This site on L-dopachrome isomerase from Lentisphaerota poses a mixed chemical problem: charges of both signs, exposed loop backbone and aromatic side chains all need suitable partners within one footprint. The binder is an antibody Fv. Structures and binding outcomes here are all predictions, with no measurement behind them.

Target: MPLVKVETSVSCDAALKEKIIKALSRICAEETGKPERYVAVVFENDAMISFGGELCSGAWVEVRGIGGLDGKVNQKISHAVCTLLNKELGIATSNIYINFTNVAASDWGCNGTTFG

Starting Fv: VH: EVQLLESGGGLVQPGGSLRLSCAASGFLFILFDMSWVRQAPGKGLEWVSSIFLIRGSTYYADSVKGRFTISRDNSKNTLYLQMNSLRAEDTAVYYCARGDLFDGNSPDPGPVWGQGTTVTVSS VL: QAVLTQPASLSASPGASASLTCTLRSGINVGKNTIYWYQQKPGSPPQYLLRYYTDSWKQQGSGVPSRFSGSKDASANAGILLISGLQSEDEADYYCMIDHNNRDVFGGGTKLTVL

Here is the predicted structure of the unmutated complex.
Amino acid sequence: MPLVKVETSVSCDAALKEKIIKALSRICAEETGKPERYVAVVFENDAMISFGGELCSGAWVEVRGIGGLDGKVNQKISHAVCTLLNKELGIATSNIYINFTNVAASDWGCNGTTFG
Amino acid sequence: EVQLLESGGGLVQPGGSLRLSCAASGFLFILFDMSWVRQAPGKGLEWVSSIFLIRGSTYYADSVKGRFTISRDNSKNTLYLQMNSLRAEDTAVYYCARGDLFDGNSPDPGPVWGQGTTVTVSS
Amino acid sequence: QAVLTQPASLSASPGASASLTCTLRSGINVGKNTIYWYQQKPGSPPQYLLRYYTDSWKQQGSGVPSRFSGSKDASANAGILLISGLQSEDEADYYCMIDHNNRDVFGGGTKLTVL
Repeated sequence: MPLVKVETSVSCDAALKEKIIKALSRICAEETGKPERYVAVVFENDAMISFGGELCSGAWVEVRGIGGLDGKVNQKISHAVCTLLNKELGIATSNIYINFTNVAASDWGCNGTTFG
Repeated sequence: EVQLLESGGGLVQPGGSLRLSCAASGFLFILFDMSWVRQAPGKGLEWVSSIFLIRGSTYYADSVKGRFTISRDNSKNTLYLQMNSLRAEDTAVYYCARGDLFDGNSPDPGPVWGQGTTVTVSS
Repeated sequence: QAVLTQPASLSASPGASASLTCTLRSGINVGKNTIYWYQQKPGSPPQYLLRYYTDSWKQQGSGVPSRFSGSKDASANAGILLISGLQSEDEADYYCMIDHNNRDVFGGGTKLTVL
């Protein structure tokens, strides 16, 4: 049960947001080996973002899952996500932070209950 | 224990209908994808249909699309397969299968299969 | 153009190892797919053995001996089930499966004979 959430300073129209959401969903499924039907993606634009005390074109990314986020997987997701956001939004990859969190099944709710 | 118990199989003439049931116990039924898989006599495994947790989406093998309908009743922990316009090639043992949660921290044992119910389509 | 291709039969001696292959069709990359393995004995339903994505992301089925293991051969575009220390009880049909476009796709199965 993975989640990818992106907050970016870049303004995006609906078509660009949809393109990026679909790409993030595929990246997450392919790099974790989890079926894409389990992947949730949230994309929010027009955030005010600073890195190193400077306002900039940037992004903050959260990747969460019930397991499956180890060092090798995380490096591959970081590479793919940073490449995507640089290509589509022009964000320098040094202005992208990605946080990876493994979540206990009991802490992930769905359909009125939890997985644990 | 996770248990899946199929029923509703039998002998039916071509063009007939059957409804298979799969009674589920020992797990939170509402959190799992569910599938039907069949095996014709002396043959391999053939996926028939799935119903997914997310959005309740349904998928069918091309060989059964338009004739079979998968559904579930979460209040009864029961999976169904409505089979219409049955053909001789639908003769098989039909297995109910529970999907995998696909995480590394779950105590879940992975995919689980029932014992199967036999459908024979013959004149 | 089967999505998954398995050899129809394989023979091996007790105590030896058997390597069962599951070859994905050209255009479907084994490196991006989790390979599921099932064992079926005559008169019984299939039983889940294991799934393999990477060495750090895999699962052994409950009660499945550690002599069963999964891997991949990227150059052959194939999933591999390795059974070491073969026992007579390992004689069975073995199926591989992948989730492909929200469909469960099975291989044709390999009959393993332990001589």

Numbering is sequential along each chain. Binder residues are marked HC (heavy chain) or LC (light chain), and unmarked residues are the target's. Each variant is built on and compared with the reference, the best design so far.

## Variant 1: HC L31V/L53I/G104Y

HC L31 rests on T113 and F115, HC L53 on C110 and F115, and HC G104 grazes I66 and G67. The predicted interaction is essentially unaffected, so the reference stays. Both beta-branched replacements pack only on F115, while HC Y104 meets G67. Losses and gains may cancel.

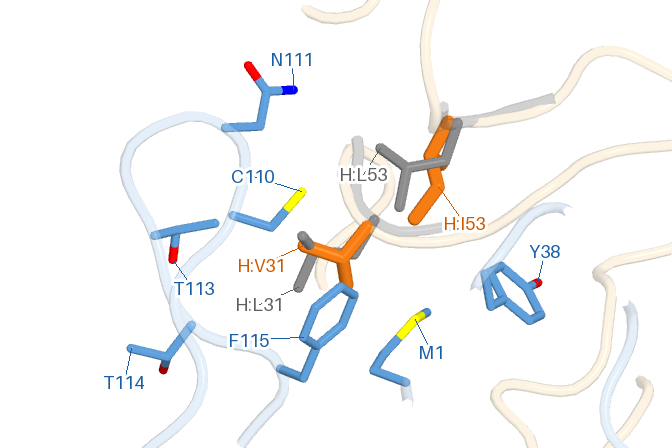
HC L31V/L53I near target C110, T113 and F115, with old side chains gray, new ones orange and target residues blue. These views use one predicted model apiece and draw its polar contacts as dashes; a bond that most other predictions lack is treated as absent in the text.

## Variant 2: HC F52E/F102H/G104L

HC F52 lies against R37, HC F102 covers G33 through P35 and makes a backbone hydrogen bond to K34, and HC G104 sits by I66. Relative to the reference, these mutations are predicted to strongly disfavor complex formation. No reliable pose emerges. Losing two phenyl rings is a plausible cause, but no mutation can be singled out.

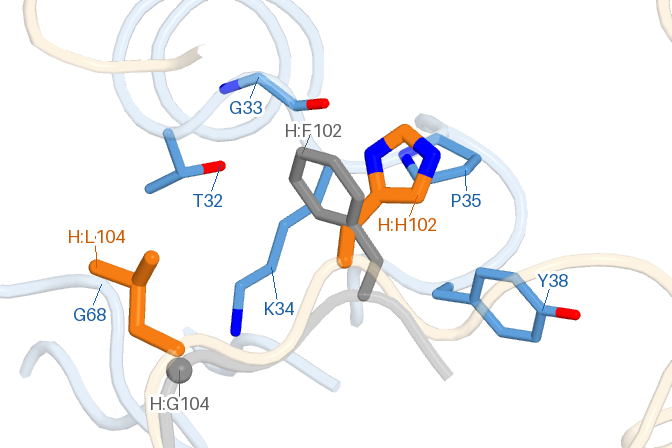
HC F102H/G104L near target G33, K34 and P35.

## Variant 3: LC T34N

LC T34, in CDR-L1, hydrogen-bonds to the G33 backbone. Predicted affinity increases greatly, and this becomes the reference. Asparagine keeps that bond, while HC G104 and HC N105 gain bonds to the backbone of I66 and V103. The amide's longer reach may let the Fv settle more comfortably.

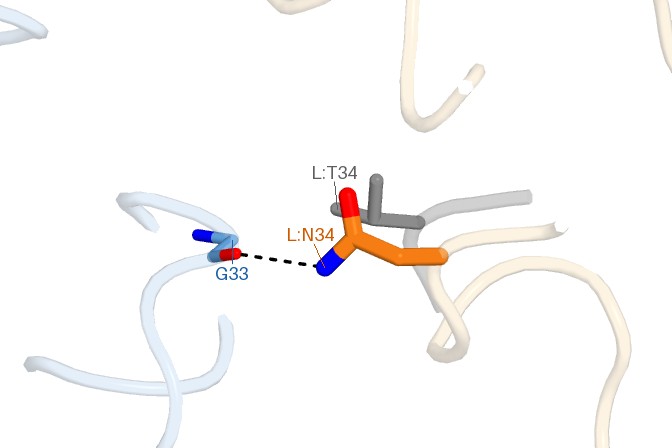
LC T34N beside target G33.

## Variant 4: HC I30F/D100S

HC I30 packs against T113 and bonds through its backbone to N111, as HC D100 does to Y38. Against the reference, the prediction is far worse. HC F30 keeps its bond and adds packing on N111, but HC S100 loses the Y38 bond. Since that bond uses the main chain, a shifted loop seems likely, and either mutation could cause it.

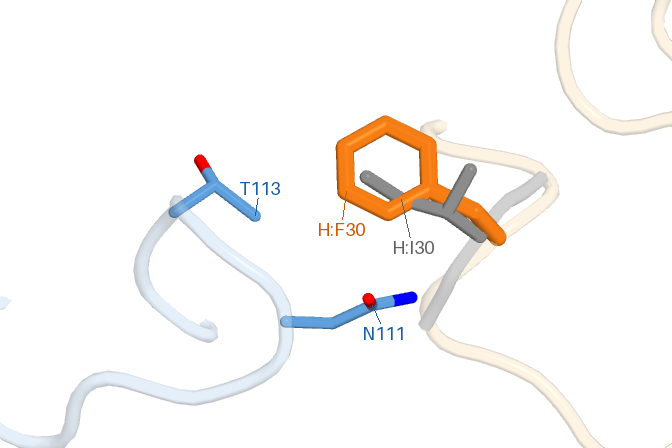
HC I30F beside target N111 and T113.

## Variant 5: LC N34L/W57T

LC N34 bonds to G33, while LC W57 bonds to the T32 and G33 backbone and spreads over G33, K34, G67 and G68. The modelled interaction suffers. Both replacements make only glancing contact. Leucine's side chain cannot hydrogen-bond and threonine covers far less than an indole, so both may contribute.

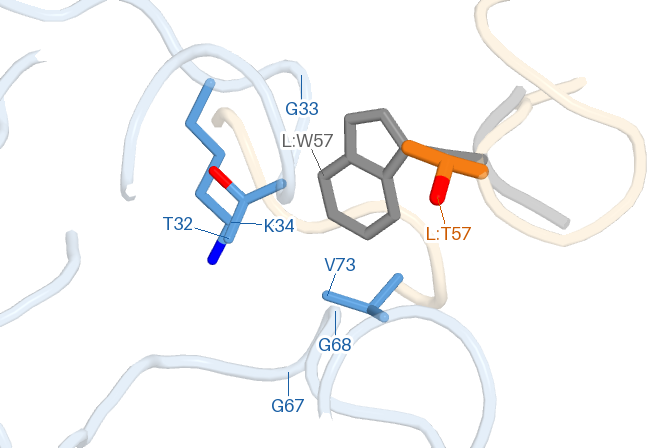
LC W57T near target T32, G33, K34, G67 and G68.

## Variant 6: HC F52Q

HC F52, in CDR-H2, leans on R37. The mutation is predicted to disfavor complex formation. Glutamine still touches R37, though LC W57 loses some contacts. An aromatic face probably suits the flat, cationic guanidinium better than an amide does.

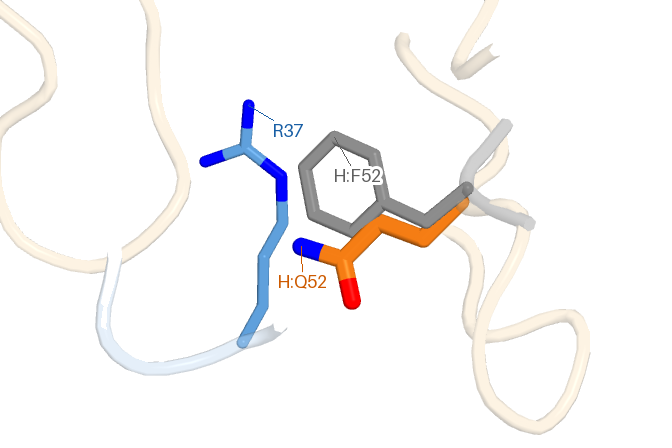
HC F52Q beside target R37.

## Variant 7: HC L31W with LC Y53F/S56R

HC L31 contacts C110, T113 and F115, LC Y53 bonds to the E30 backbone, and LC S56 brushes D70. Computed affinity decreases sharply. HC W31 reaches T114 and G116 and LC R56 packs against D70, but the hydrogen bonds from LC Y53, HC I30 and HC D100 disappear. The added bulk may displace the Fv, and phenylalanine lacks tyrosine's hydroxyl.

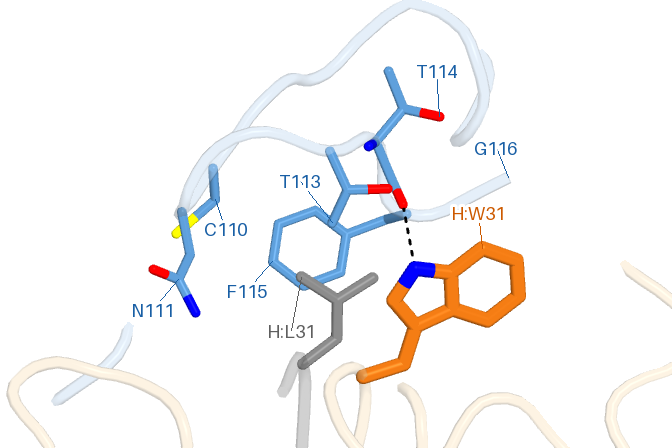
HC L31W near target T113, T114, F115 and G116.

## Variant 8: LC Y53F/D99K

LC Y53 bonds to E30, and LC D99 forms a salt bridge with R37. This pair is predicted to be far worse than the reference. The model finds no trustworthy pose. Lysine presumably repels R37, perhaps compounding the loss of the hydroxyl.

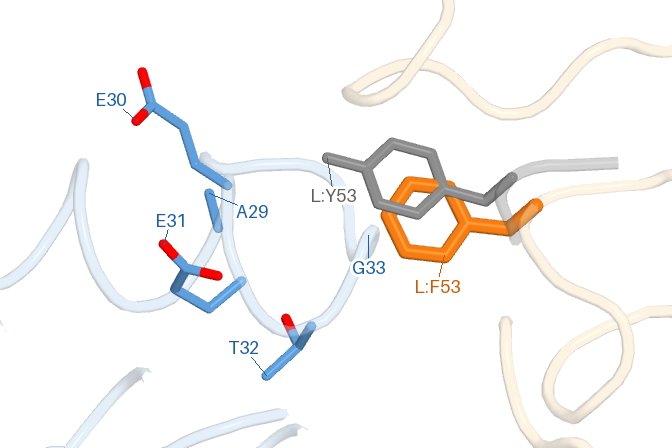
LC Y53F near target A29 through G33.

## Variant 9: HC N105T with LC S56T

HC N105 bonds to the V103 backbone, and LC S56 hardly reaches D70. The computed interaction is about the same, and neither mutation is kept. Both threonines touch the target only lightly. The V103 bond is gone, which suggests it contributes little.

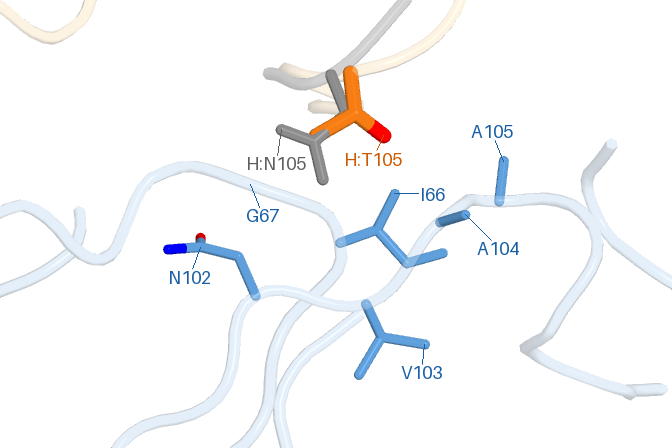
HC N105T near target I66, G67, V103 and A105.

## Variant 10: HC D33S with LC N34Q

HC D33 pairs with the charge of R37 and hydrogen-bonds to Y38, while LC N34 holds the G33 backbone. In the prediction, the changes heavily disfavor complex formation. There is no dependable pose to inspect, but serine gives up the charge, and glutamine may be too long for the backbone bond.

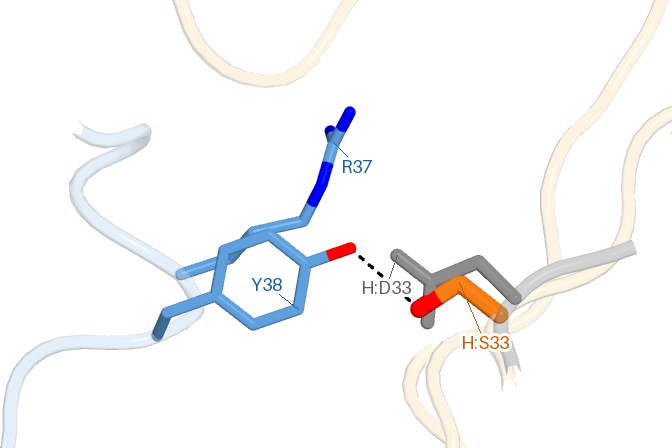
HC D33S beside target R37 and Y38.

## Variant 11: HC D103T

HC D103, in CDR-H3, sits against I66. Expected affinity is maintained, and the reference stays. Threonine makes the same contact, so the charge looks unnecessary beside this hydrophobic residue.

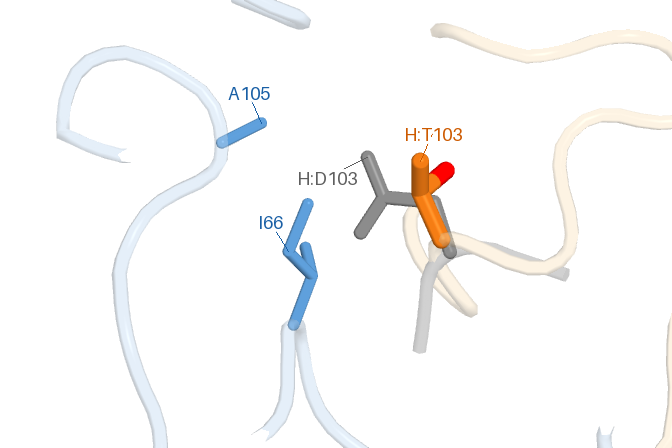
HC D103T near target I66 and A105.

## Variant 12: LC Y53I

LC Y53, in CDR-L2, bonds to the E30 backbone and lies over G33. The variant models far worse than the reference. Isoleucine still meets G33, but the E30 bond goes, along with CDR-H3 bonds to Y38, I66 and V103. Tyrosine may help orient the whole Fv, although this variant cannot separate the ring's role from the hydroxyl's.

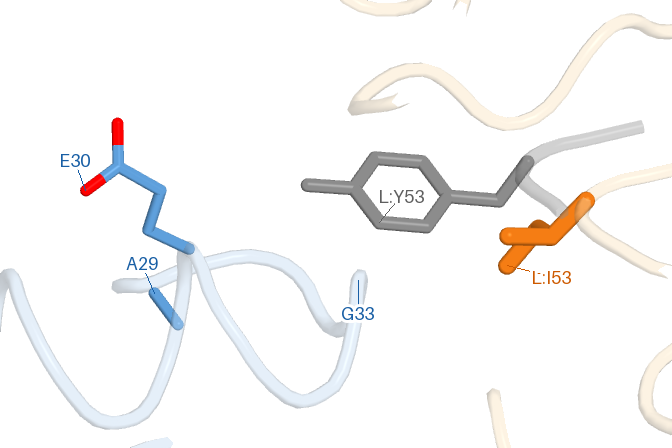
LC Y53I near target A29, E30 and G33.

## Variant 13: HC L28T/L53F

HC L28 skims T113 and T114, and HC L53 contacts C110 and F115. The predicted interaction benefits, and both mutations enter the reference. HC T28 stays peripheral, whereas HC F53 adds M1 and Y38 to its contacts and neighboring HC I54 now meets Y38. The ring may fill this hydrophobic patch better, but neither mutation is tested alone.

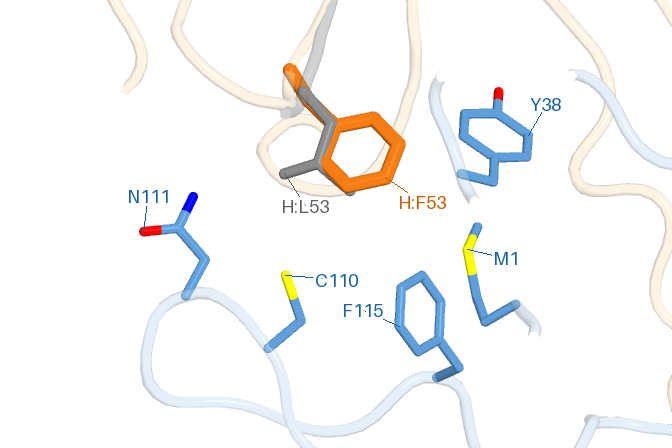
HC L53F among target M1, Y38, C110 and F115.

## Variant 14: HC D100A/D103T with LC W57I

HC D100 bonds through its backbone to Y38, HC D103 touches I66, and LC W57 bonds to T32 while covering G33, K34, G67 and G68. Relative to the reference, the set is predicted to favor complex formation, and all three carry forward. HC A100 and HC T103 preserve the old contacts, while LC I57 packs only against T32. The contacts do not explain the gain, though removing two carboxylates might lower the cost of shedding water.

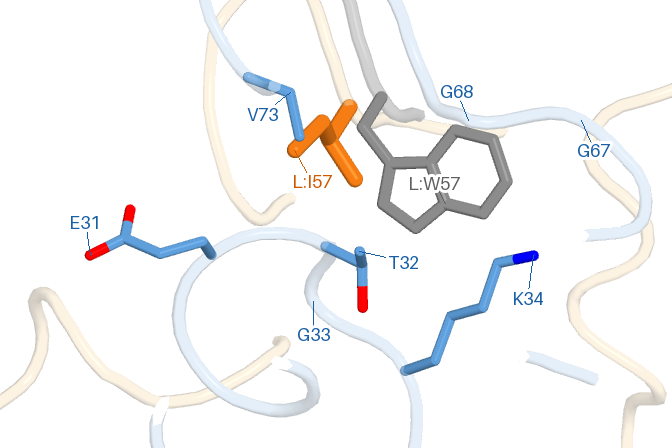
LC W57I near target T32, G33, K34, G67 and G68.

## Variant 15: HC D33R

HC D33, in CDR-H1, engages both R37 and Y38. Modelled affinity decreases. The new arginine lies against R37, and both the salt bridge and the Y38 hydrogen bond are lost. Trading attraction for repulsion is the likely cost.

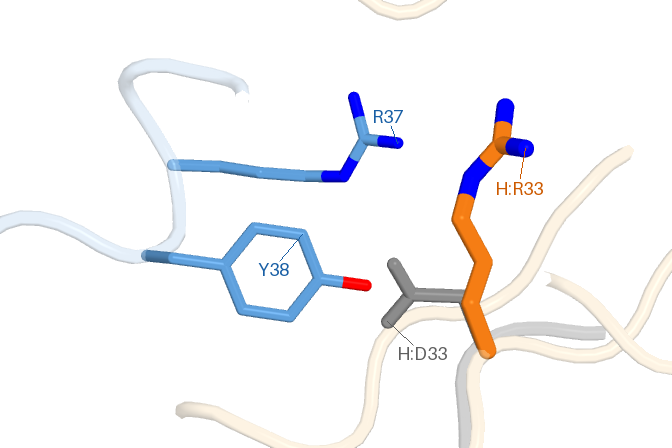
HC D33R beside target R37 and Y38.

## Variant 16: HC F53L/T103L

HC F53 contacts M1, Y38, C110 and F115, and HC T103 rests on I66. The prediction is roughly equivalent to the reference, which stays. HC L53 gives up M1 and Y38 but picks up N111, and HC L103 adds F115. Either the new packing compensates, or the ring matters less than its contacts suggest.

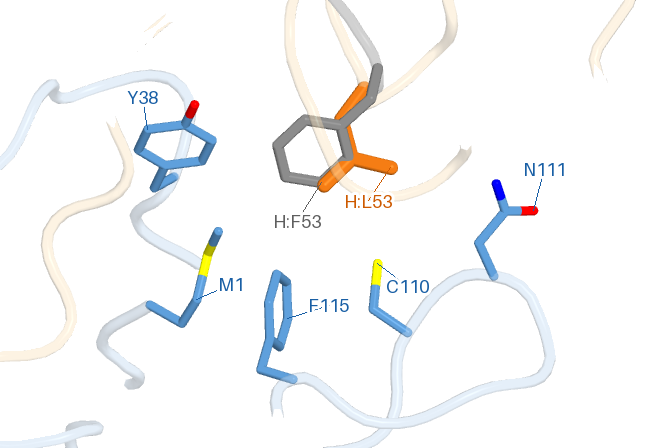
HC F53L among target M1, Y38, C110, N111 and F115.

## Variant 17: HC I30A/D33R with LC D99S

HC I30 packs against N111 and T113, while HC D33 and LC D99 each form a salt bridge with R37. The predicted interaction suffers badly. HC A30 keeps only its backbone bond, LC S99 hydrogen-bonds to R37, and HC R33 puts a like charge beside it. Stripping R37 of both acidic partners probably matters, as may the lost packing.

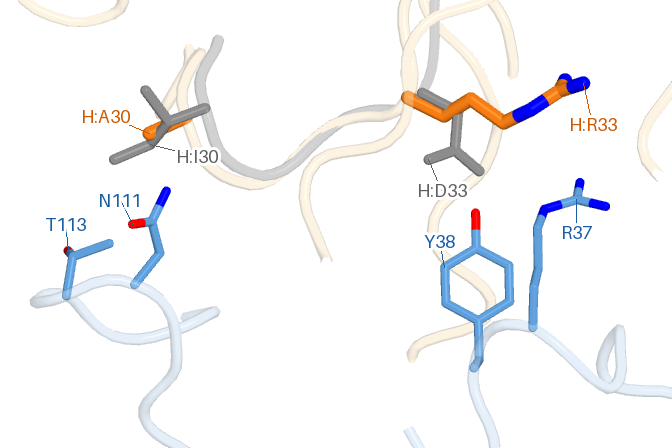
HC I30A/D33R near target R37, Y38, N111 and T113.

## The final design and what the target wants

Variant 14 is the best overall and is predicted to bind far better than the start. It carries HC L28T/L53F/D100A/D103T and LC T34N/W57I.

Final Fv: VH: EVQLLESGGGLVQPGGSLRLSCAASGFTFILFDMSWVRQAPGKGLEWVSSIFFIRGSTYYADSVKGRFTISRDNSKNTLYLQMNSLRAEDTAVYYCARGALFTGNSPDPGPVWGQGTTVTVSS VL: QAVLTQPASLSASPGASASLTCTLRSGINVGKNNIYWYQQKPGSPPQYLLRYYTDSIKQQGSGVPSRFSGSKDASANAGILLISGLQSEDEADYYCMIDHNNRDVFGGGTKLTVL

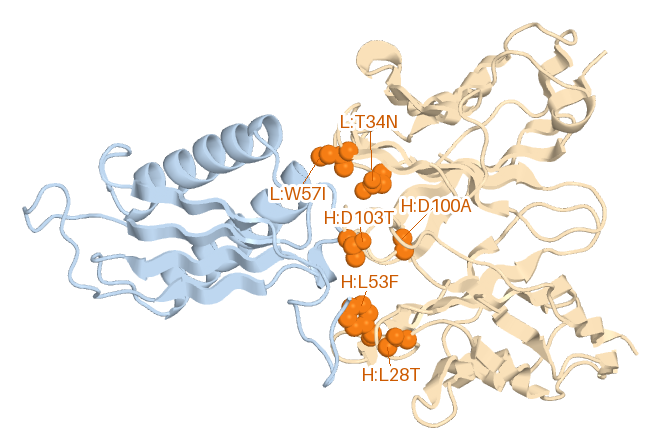
The final complex, with the target pale blue, the binder pale orange and side chains that differ from the start as orange spheres.

The predictions favor surrounding target R37 with acids at HC 33 and LC 99 and an aromatic ring at HC 52. Along the backbone from E30 to K34, they favor well-placed hydrogen-bond donors: asparagine at LC 34, the clearest single gain, and tyrosine at LC 53. HC F102 covers K34 and P35 next door, though it is never changed alone.

Around C110 and F115, the favored design uses hydrophobic side chains: leucine at HC 31 and HC 101, and phenylalanine at HC 53, where aliphatic residues also pass in some combinations. HC 100 bonds through its backbone and can be alanine, while HC 103 and HC 105 appear tolerant.

The predictions argue against positive charge near R37, against losing the donors at LC 34 and LC 53, and against assuming that a bulkier side chain with more contacts makes a better design.